The target was a SLAP domain-containing protein from Lactobacillus delbrueckii, possibly a single domain of the full protein.

Target sequence: MAKYVKAVNFQPKPVEVSTSKRLMRNSYSYSAAGKKLPDSMLKAGQYLKVYGSAVTIRKDKYYKYANGKYVNAGNIDGTSRPLKHNAYVYTVKGTRNWNEAKRLKGTAVVTYGSRVKLSGKYYYMVGFSGQTALYIKAGNF

The binder was a nanobody of 115 residues, numbered sequentially along its chain rather than by an antibody scheme.

Starting design: QVQLQESGGGLVQPGGSLRLSCAASGSTSSIQQMGWYRQPPGKQREWVATIYRSGDTDYADSVKGRFAISRDNAKNTVYLQMNDLKPEDTAVYYCNAITKRRSSWGQGTQVTVSS

The two are predicted to dock like this:
Amino acid sequence: MAKYVKAVNFQPKPVEVSTSKRLMRNSYSYSAAGKKLPDSMLKAGQYLKVYGSAVTIRKDKYYKYANGKYVNAGNIDGTSRPLKHNAYVYTVKGTRNWNEAKRLKGTAVVTYGSRVKLSGKYYYMVGFSGQTALYIKAGNF
Amino acid sequence: QVQLQESGGGLVQPGGSLRLSCAASGSTSSIQQMGWYRQPPGKQREWVATIYRSGDTDYADSVKGRFAISRDNAKNTVYLQMNDLKPEDTAVYYCNAITKRRSSWGQGTQVTVSS
Repeated sequence: MAKYVKAVNFQPKPVEVSTSKRLMRNSYSYSAAGKKLPDSMLKAGQYLKVYGSAVTIRKDKYYKYANGKYVNAGNIDGTSRPLKHNAYVYTVKGTRNWNEAKRLKGTAVVTYGSRVKLSGKYYYMVGFSGQTALYIKAGNF
Repeated sequence: QVQLQESGGGLVQPGGSLRLSCAASGSTSSIQQMGWYRQPPGKQREWVATIYRSGDTDYADSVKGRFAISRDNAKNTVYLQMNDLKPEDTAVYYCNAITKRRSSWGQGTQVTVSS
């Protein structure tokens, strides 16, 4: 007699729980194996239905958003980073956003995705105000 | 989410005073700073004052010494006391709250300083 009892015949099919999450950065799609798919880039600002919790593929976290299709979780959840300096907020053009208060040294800010180069300097994307993307110089973290 | 409701705007003569209020509701424990912005007629919105969770305050140069921002934690309400008002203070005043993830705005309250 085998040492196993077949337990799976009492298991209901898993229900994939979905949640709606906002994509904060333009993102490529990836397979479950971590290969970039030829799909069109997912545009920042949209809401995606994602299934289950973020999973690790290779060395990064991803969300499943369609059958066989994954998106980098860092472009959705972001990373909380303390500021090392007081920081102004900038536009996508690398110009100061005068509609935003400065952020103080020692407070946490969530950054989304890797640094971006804007007009010769590096920034983190730190969210939206309405449809306007907000940036803080990377050197302040 | 944080929701913000401003009140206290109105018409006042030069040299007069007004006190603006901004009541916050929702996820208020996540707020790191609150502040006031204003949009003068035909101009871009500009920063006026900020109060941080620590209680520290900061002001635009144009309002230093005339405006005071304060907070009542029991009511989740931030105030802007505006003294010695000038015609150039005429604007729609907006309350703002900032968390580590986002900013939230009120709908604005009109302040008009005119003879």

The site centered on a target loop that included Ala101, Lys102, Arg103 and Leu104, with strand residues Ala108 and Val110 and with Asp77 and Tyr112 nearby. The nanobody met it with all three CDR loops and framework Tyr37. All structures and outcomes here were predicted by a model, and none was verified by experiment.

## Candidate 1: Tyr52→Asn/Lys100→Arg/Arg101→Thr

In CDR2, Tyr52 had hydrogen-bonded to the backbone of target Lys102 and rested on Leu104. In CDR3, Lys100 had lain against target Ala108 and Val110, pairing backbones with the latter, while Arg101 had touched Val110 and hydrogen-bonded to Tyr112 and the Asp77 backbone. The calculation disfavored the combination. No reliable binding geometry emerged, and no single replacement could be blamed.

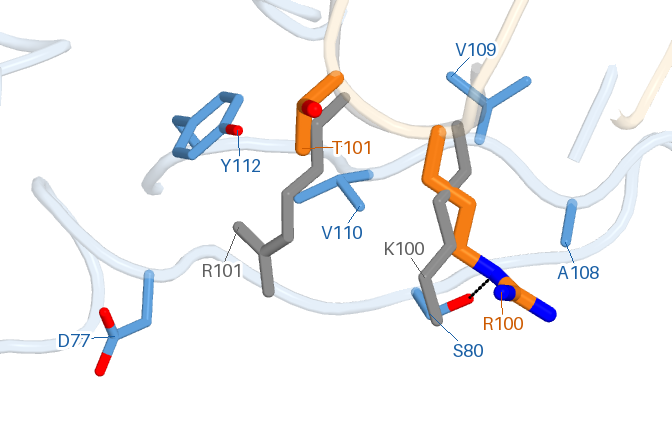
Lys100→Arg/Arg101→Thr near target Asp77, Ala108, Val110 and Tyr112, with old side chains gray, new ones orange and target residues blue. These views use one predicted model apiece and draw its polar contacts as dashes; the description keeps to bonds found in a majority of the models.

## Candidate 2: Ile98→Pro

Ile98 of CDR3 had packed against target Arg103. Proline was strongly disfavored, and the model could not place the nanobody with confidence. Its ring restricts the backbone and removes an amide hydrogen, which may have distorted the loop while sacrificing isoleucine's branched surface.

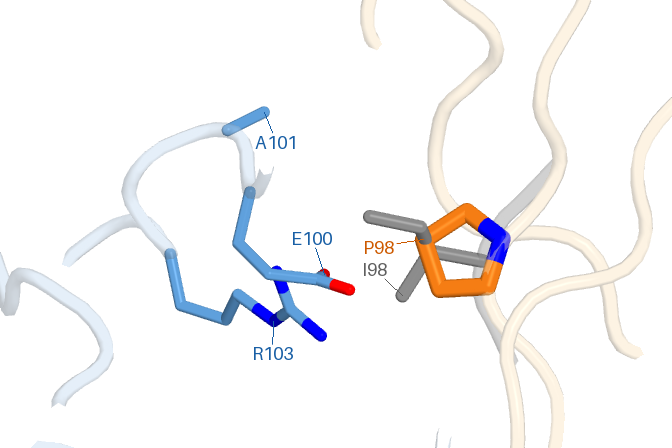
Ile98→Pro, overlaid on the earlier pose, near target Glu100, Ala101 and Arg103.

## Candidate 3: Asp58→Gln

Asp58 of CDR2 had formed a salt bridge with target Lys102. The calculation came down heavily against the replacement and left the docking uncertain. Glutamine can still form hydrogen bonds, but it is longer and neutral, so the missing charge was a plausible cause.

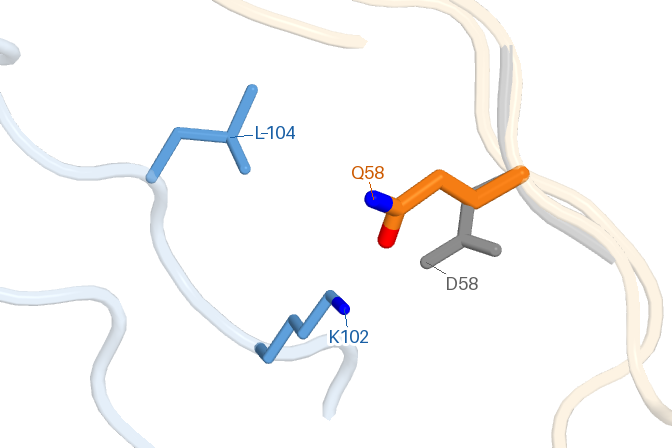
Asp58→Gln, overlaid on the earlier pose, near target Lys102 and Leu104.

## Candidate 4: Gln32→Met

In CDR1, Gln32 had hydrogen-bonded to the backbone of target Ala108. This candidate was sharply disfavored and had no dependable pose. Methionine is similar in size but lacks the amide, and probably could not satisfy the target's polar backbone.

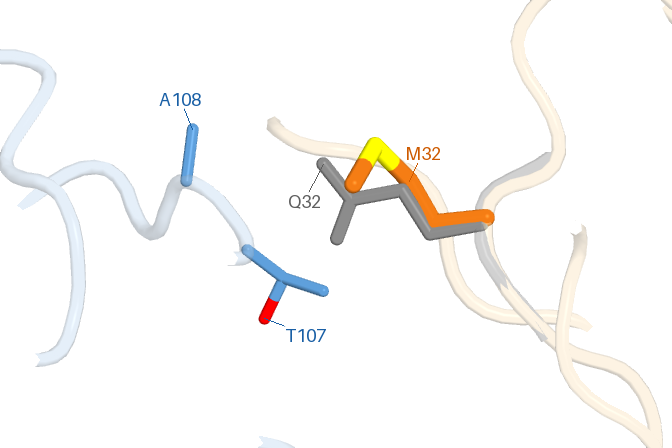
Gln32→Met, overlaid on the earlier pose, near target Thr107 and Ala108.

## Candidate 5: Lys100→Trp/Arg101→Trp/Ser103→Arg

The binder's Lys100 and Arg101 had both contacted target Val110 and its surroundings, whereas Ser103, also in CDR3, had only grazed target Glu100. Together the replacements were disfavored. The arrangement of the complex was unresolved; two bulky rings may have crowded the site, although their effects were not separated from the arginine's.

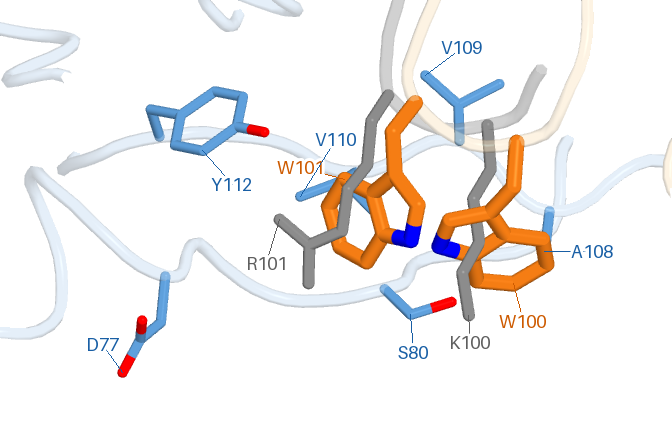
Lys100→Trp/Arg101→Trp near target Asp77, Ala108, Val110 and Tyr112.

## Candidate 6: Asp58→Leu

This replacement again concerned the binder's salt bridge to target Lys102. Leucine was disfavored by a wide margin and gave no trustworthy pose. With both a polar and a nonpolar neutral residue faring badly, the short, charged aspartate appeared important at this stage.

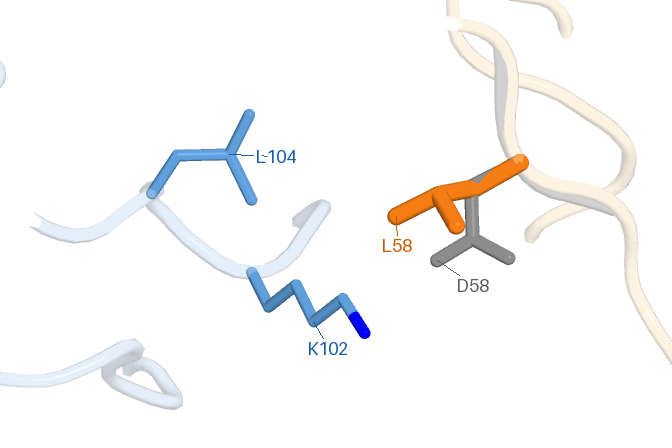
Asp58→Leu, overlaid on the earlier pose, near target Lys102 and Leu104.

## Candidate 7: Ser103→Gln

The binder's Ser103 had made only glancing contact with target Glu100. The calculation was essentially indifferent, and the working design stayed as it was. Glutamine brushed target Glu100 and Arg103. Elsewhere, framework Trp47 gained packing on target Glu100 while the binder's Lys100 lost its packing on Val110. Position 103 seemed peripheral enough to accept a longer side chain.

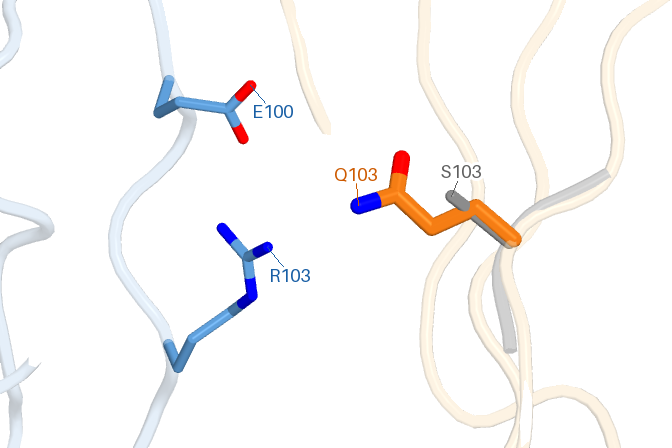
Ser103→Gln near target Glu100 and Arg103, with the old binder overlaid on the new pose.

## Candidate 8: Ile98→Leu/Arg101→Ser/Ser103→Val

In CDR3, Ile98 had leaned on target Arg103, Arg101 had reached Asp77, Val110 and Tyr112, and Ser103 had skimmed Glu100. The set was disfavored by the calculation. Without a credible pose, altered packing at position 98 could not be distinguished from the other changes as the cause.

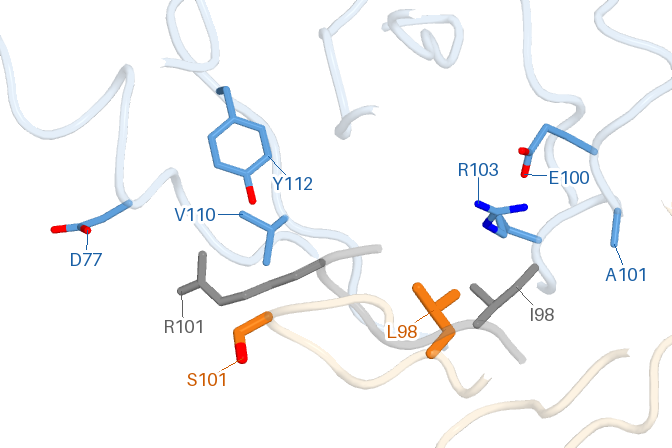
Arg101→Ser/Ile98→Leu near target Asp77, Arg103, Val110 and Tyr112.

## Candidate 9: Gln32→Glu/Gln33→Leu/Ile98→Phe

The binder's Gln32 had bonded to the backbone of target Ala108, Gln33 had lightly touched Ala101, Lys102 and Arg103, and Ile98 had packed on Arg103. This candidate was heavily disfavored, and its placement remained in doubt. Removing two amides while adding an aromatic ring may have spoiled the fit, though individual contributions were unknown.

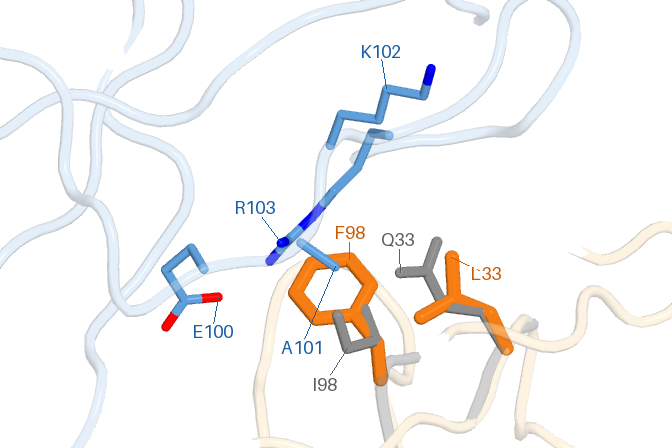
Gln33→Leu/Ile98→Phe, overlaid on the earlier pose, near target Glu100, Ala101, Lys102 and Arg103.

## Candidate 10: Thr28→Ser

Thr28 of CDR1 had made no persistent contact with the target. The calculation favored serine, which was carried into the working design. It made no lasting contact either, so the interface did not explain the gain.

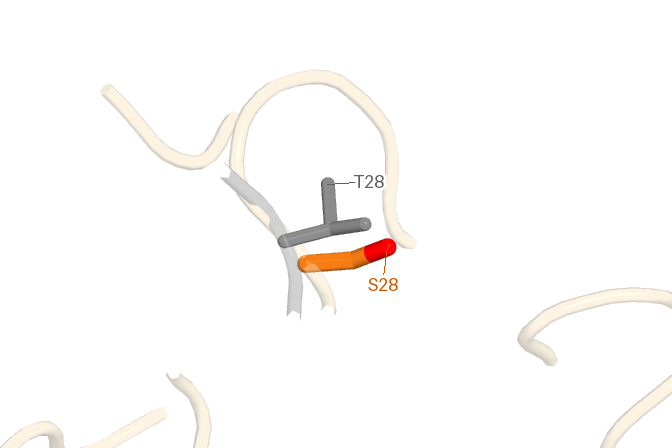
Thr28→Ser, with no target residue close enough to be drawn.

## Candidate 11: Lys100→Arg

The binder's Lys100 had packed on target Ala108 and Val110 and shared a backbone hydrogen bond with Val110. Arginine was disfavored. It kept the Ala108 contact but lost both interactions with Val110. Since the charge was conserved, the likelier problem was shape, with the broad guanidinium group perhaps displacing the loop.

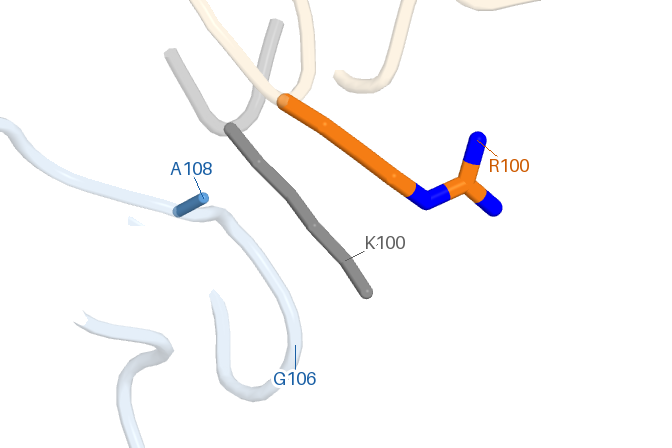
Lys100→Arg near target Gly106 and Ala108, with the old binder overlaid on the new pose.

## Candidate 12: Tyr52→His/Ile98→Gly/Arg101→Lys

In the working design, Tyr52 now rested on target Leu104 and Thr107, Ile98 on Arg103, and Arg101 on Val110, with hydrogen bonds to Asp77 and Tyr112. The calculation strongly disfavored the trio and settled on no convincing complex. Deleting the side chain at position 98 was a plausible contributor, but was not tested alone.

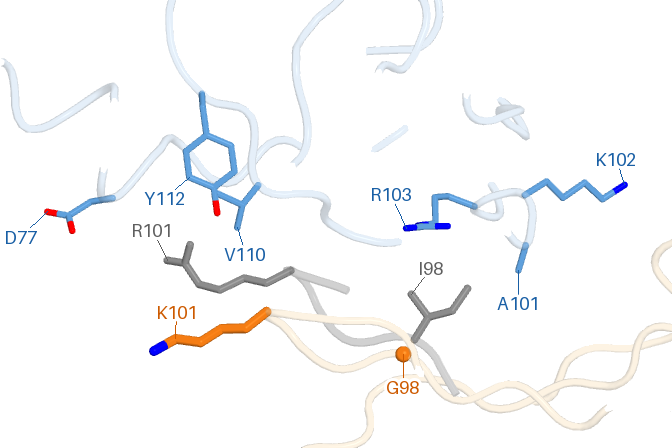
Arg101→Lys/Ile98→Gly, overlaid on the earlier pose, near target Asp77, Arg103, Val110 and Tyr112.

## Candidate 13: Tyr52→Thr

The binder's Tyr52 had covered target Leu104 and Thr107. Threonine was favored and joined the working design. It retained the Leu104 contact, while the binder's Gln32 gained packing on Thr107 and Ala108, and Gln33 gained a hydrogen bond to the Leu104 backbone. The smaller side chain probably let CDR1 approach more closely while still offering a methyl group to the leucine.

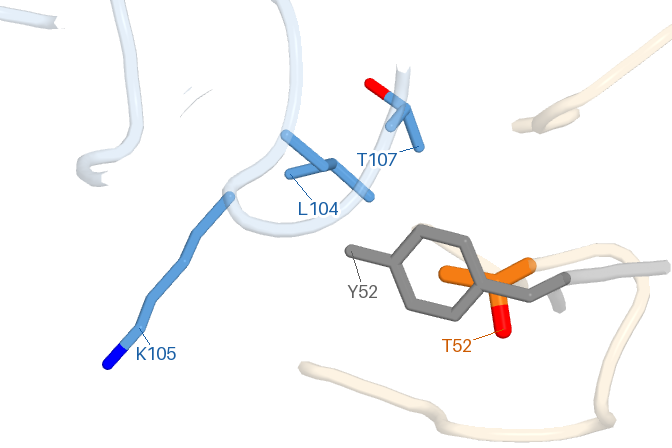
Tyr52→Thr near target Leu104, Lys105 and Thr107.

## Candidate 14: Arg101→Val

The binder's Arg101 had packed on target Val110 and hydrogen-bonded to Tyr112 and the Asp77 backbone. The calculation disfavored valine by a large margin. Packing on Val110 survived, but both hydrogen bonds disappeared, and nothing evidently made up for them.

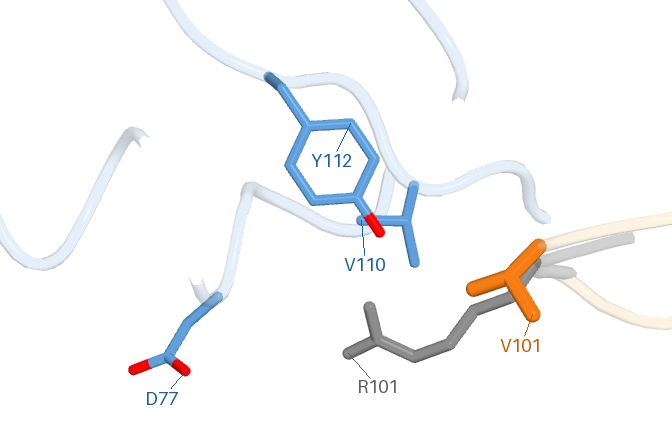
Arg101→Val near target Asp77, Val110 and Tyr112.

## Candidate 15: Asp56→Ser/Arg101→Gly/Arg102→His

Asp56 of CDR2 had lacked a stable target contact. In CDR3, Arg101 had engaged target Asp77, Val110 and Tyr112, and Arg102 had just brushed Arg103. The calculation favored the combination, and all three replacements entered the working design.

The binder's Gly101 and Ser103 now formed backbone hydrogen bonds with the backbone of target Phe128. Its Lys100 bonded to the Asp77 backbone, and Asn96 packed on target Ala101. His102 lightly touched target Arg22, Tyr47 and Phe128, Ser56 stayed free, and Gln32 lost its contacts with Thr107 and Ala108. Glycine's flexibility may have allowed CDR3 to pair with the target strand, compensating for the lost arginine as valine had not. Credit nevertheless belonged to the set.

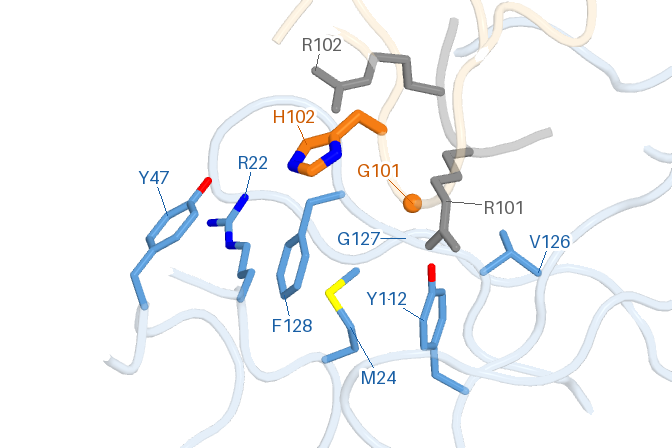
Arg101→Gly/Arg102→His near target Arg22, Tyr47, Tyr112 and Phe128.

## Candidate 16: Ile98→Ala

The binder's Ile98 had continued to pack on target Arg103. Alanine was strongly disfavored. It still touched Arg103, but the binder's Asn96 and Trp105 lost their packing on target Ala101 and Glu100, respectively. Framework Tyr37 exchanged its hydrogen bond to the Lys102 backbone for bonds to the backbones of target Glu100 and Ala101. Isoleucine's bulk probably helped hold these neighbors in register.

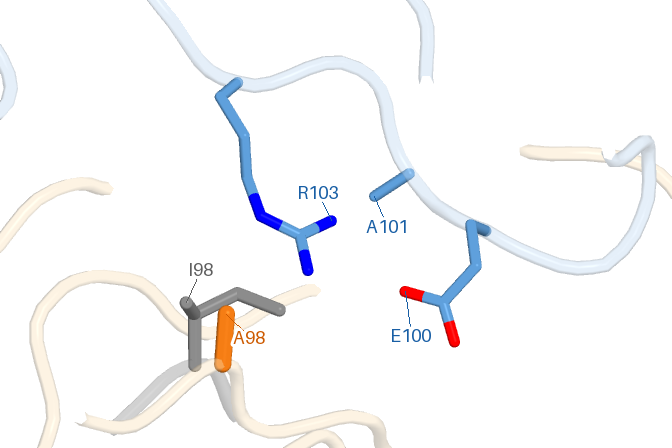
Ile98→Ala near target Glu100, Ala101 and Arg103.

## The resulting design

Candidate 15 was the best overall, carrying Thr28→Ser/Tyr52→Thr/Asp56→Ser/Arg101→Gly/Arg102→His. The calculation favored it greatly over the start, although confidence in its predicted interface was only moderate.

Final design: QVQLQESGGGLVQPGGSLRLSCAASGSSSSIQQMGWYRQPPGKQREWVATITRSGSTDYADSVKGRFAISRDNAKNTVYLQMNDLKPEDTAVYYCNAITKGHSSWGQGTQVTVSS

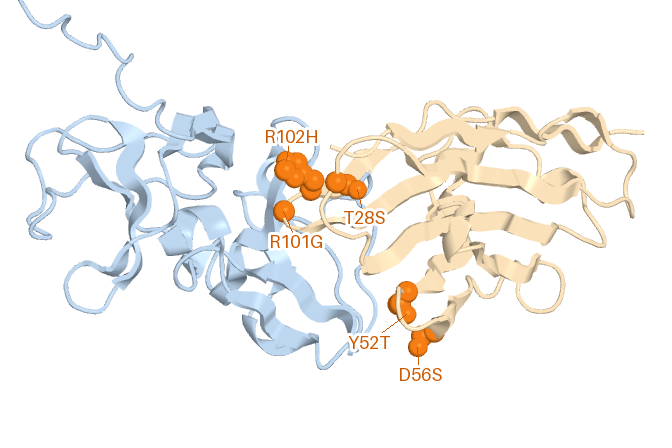
The final complex, with the target pale blue, the binder pale orange and side chains that differ from the start as orange spheres.

The predictions favored a binder that enclosed the target loop from Glu100 to Leu104. Branched, nonpolar Ile98 lay against target Arg103, and compact Thr52 joined Thr50 and Asp58 around Leu104. The binder's Gln33 amide and Tyr37 were placed to hydrogen-bond with the loop's backbone, while Trp47, Asn96 and Trp105 added packing. At the other part of the site, the model preferred slender Lys100 against target Asp77 and Val110. It also favored Gly101, in the company of Ser56 and His102, with the binder's Gly101 and Ser103 pairing with the Phe128 backbone.

The predictions argued against proline or alanine at binder position 98, arginine at 100, valine at 101, and tyrosine where threonine sufficed at 52. Neutral replacements of Asp58 and methionine in place of Gln32 were also disfavored, but they were tested only in the starting design, whose salt bridge and Ala108 hydrogen bond were absent from the final model.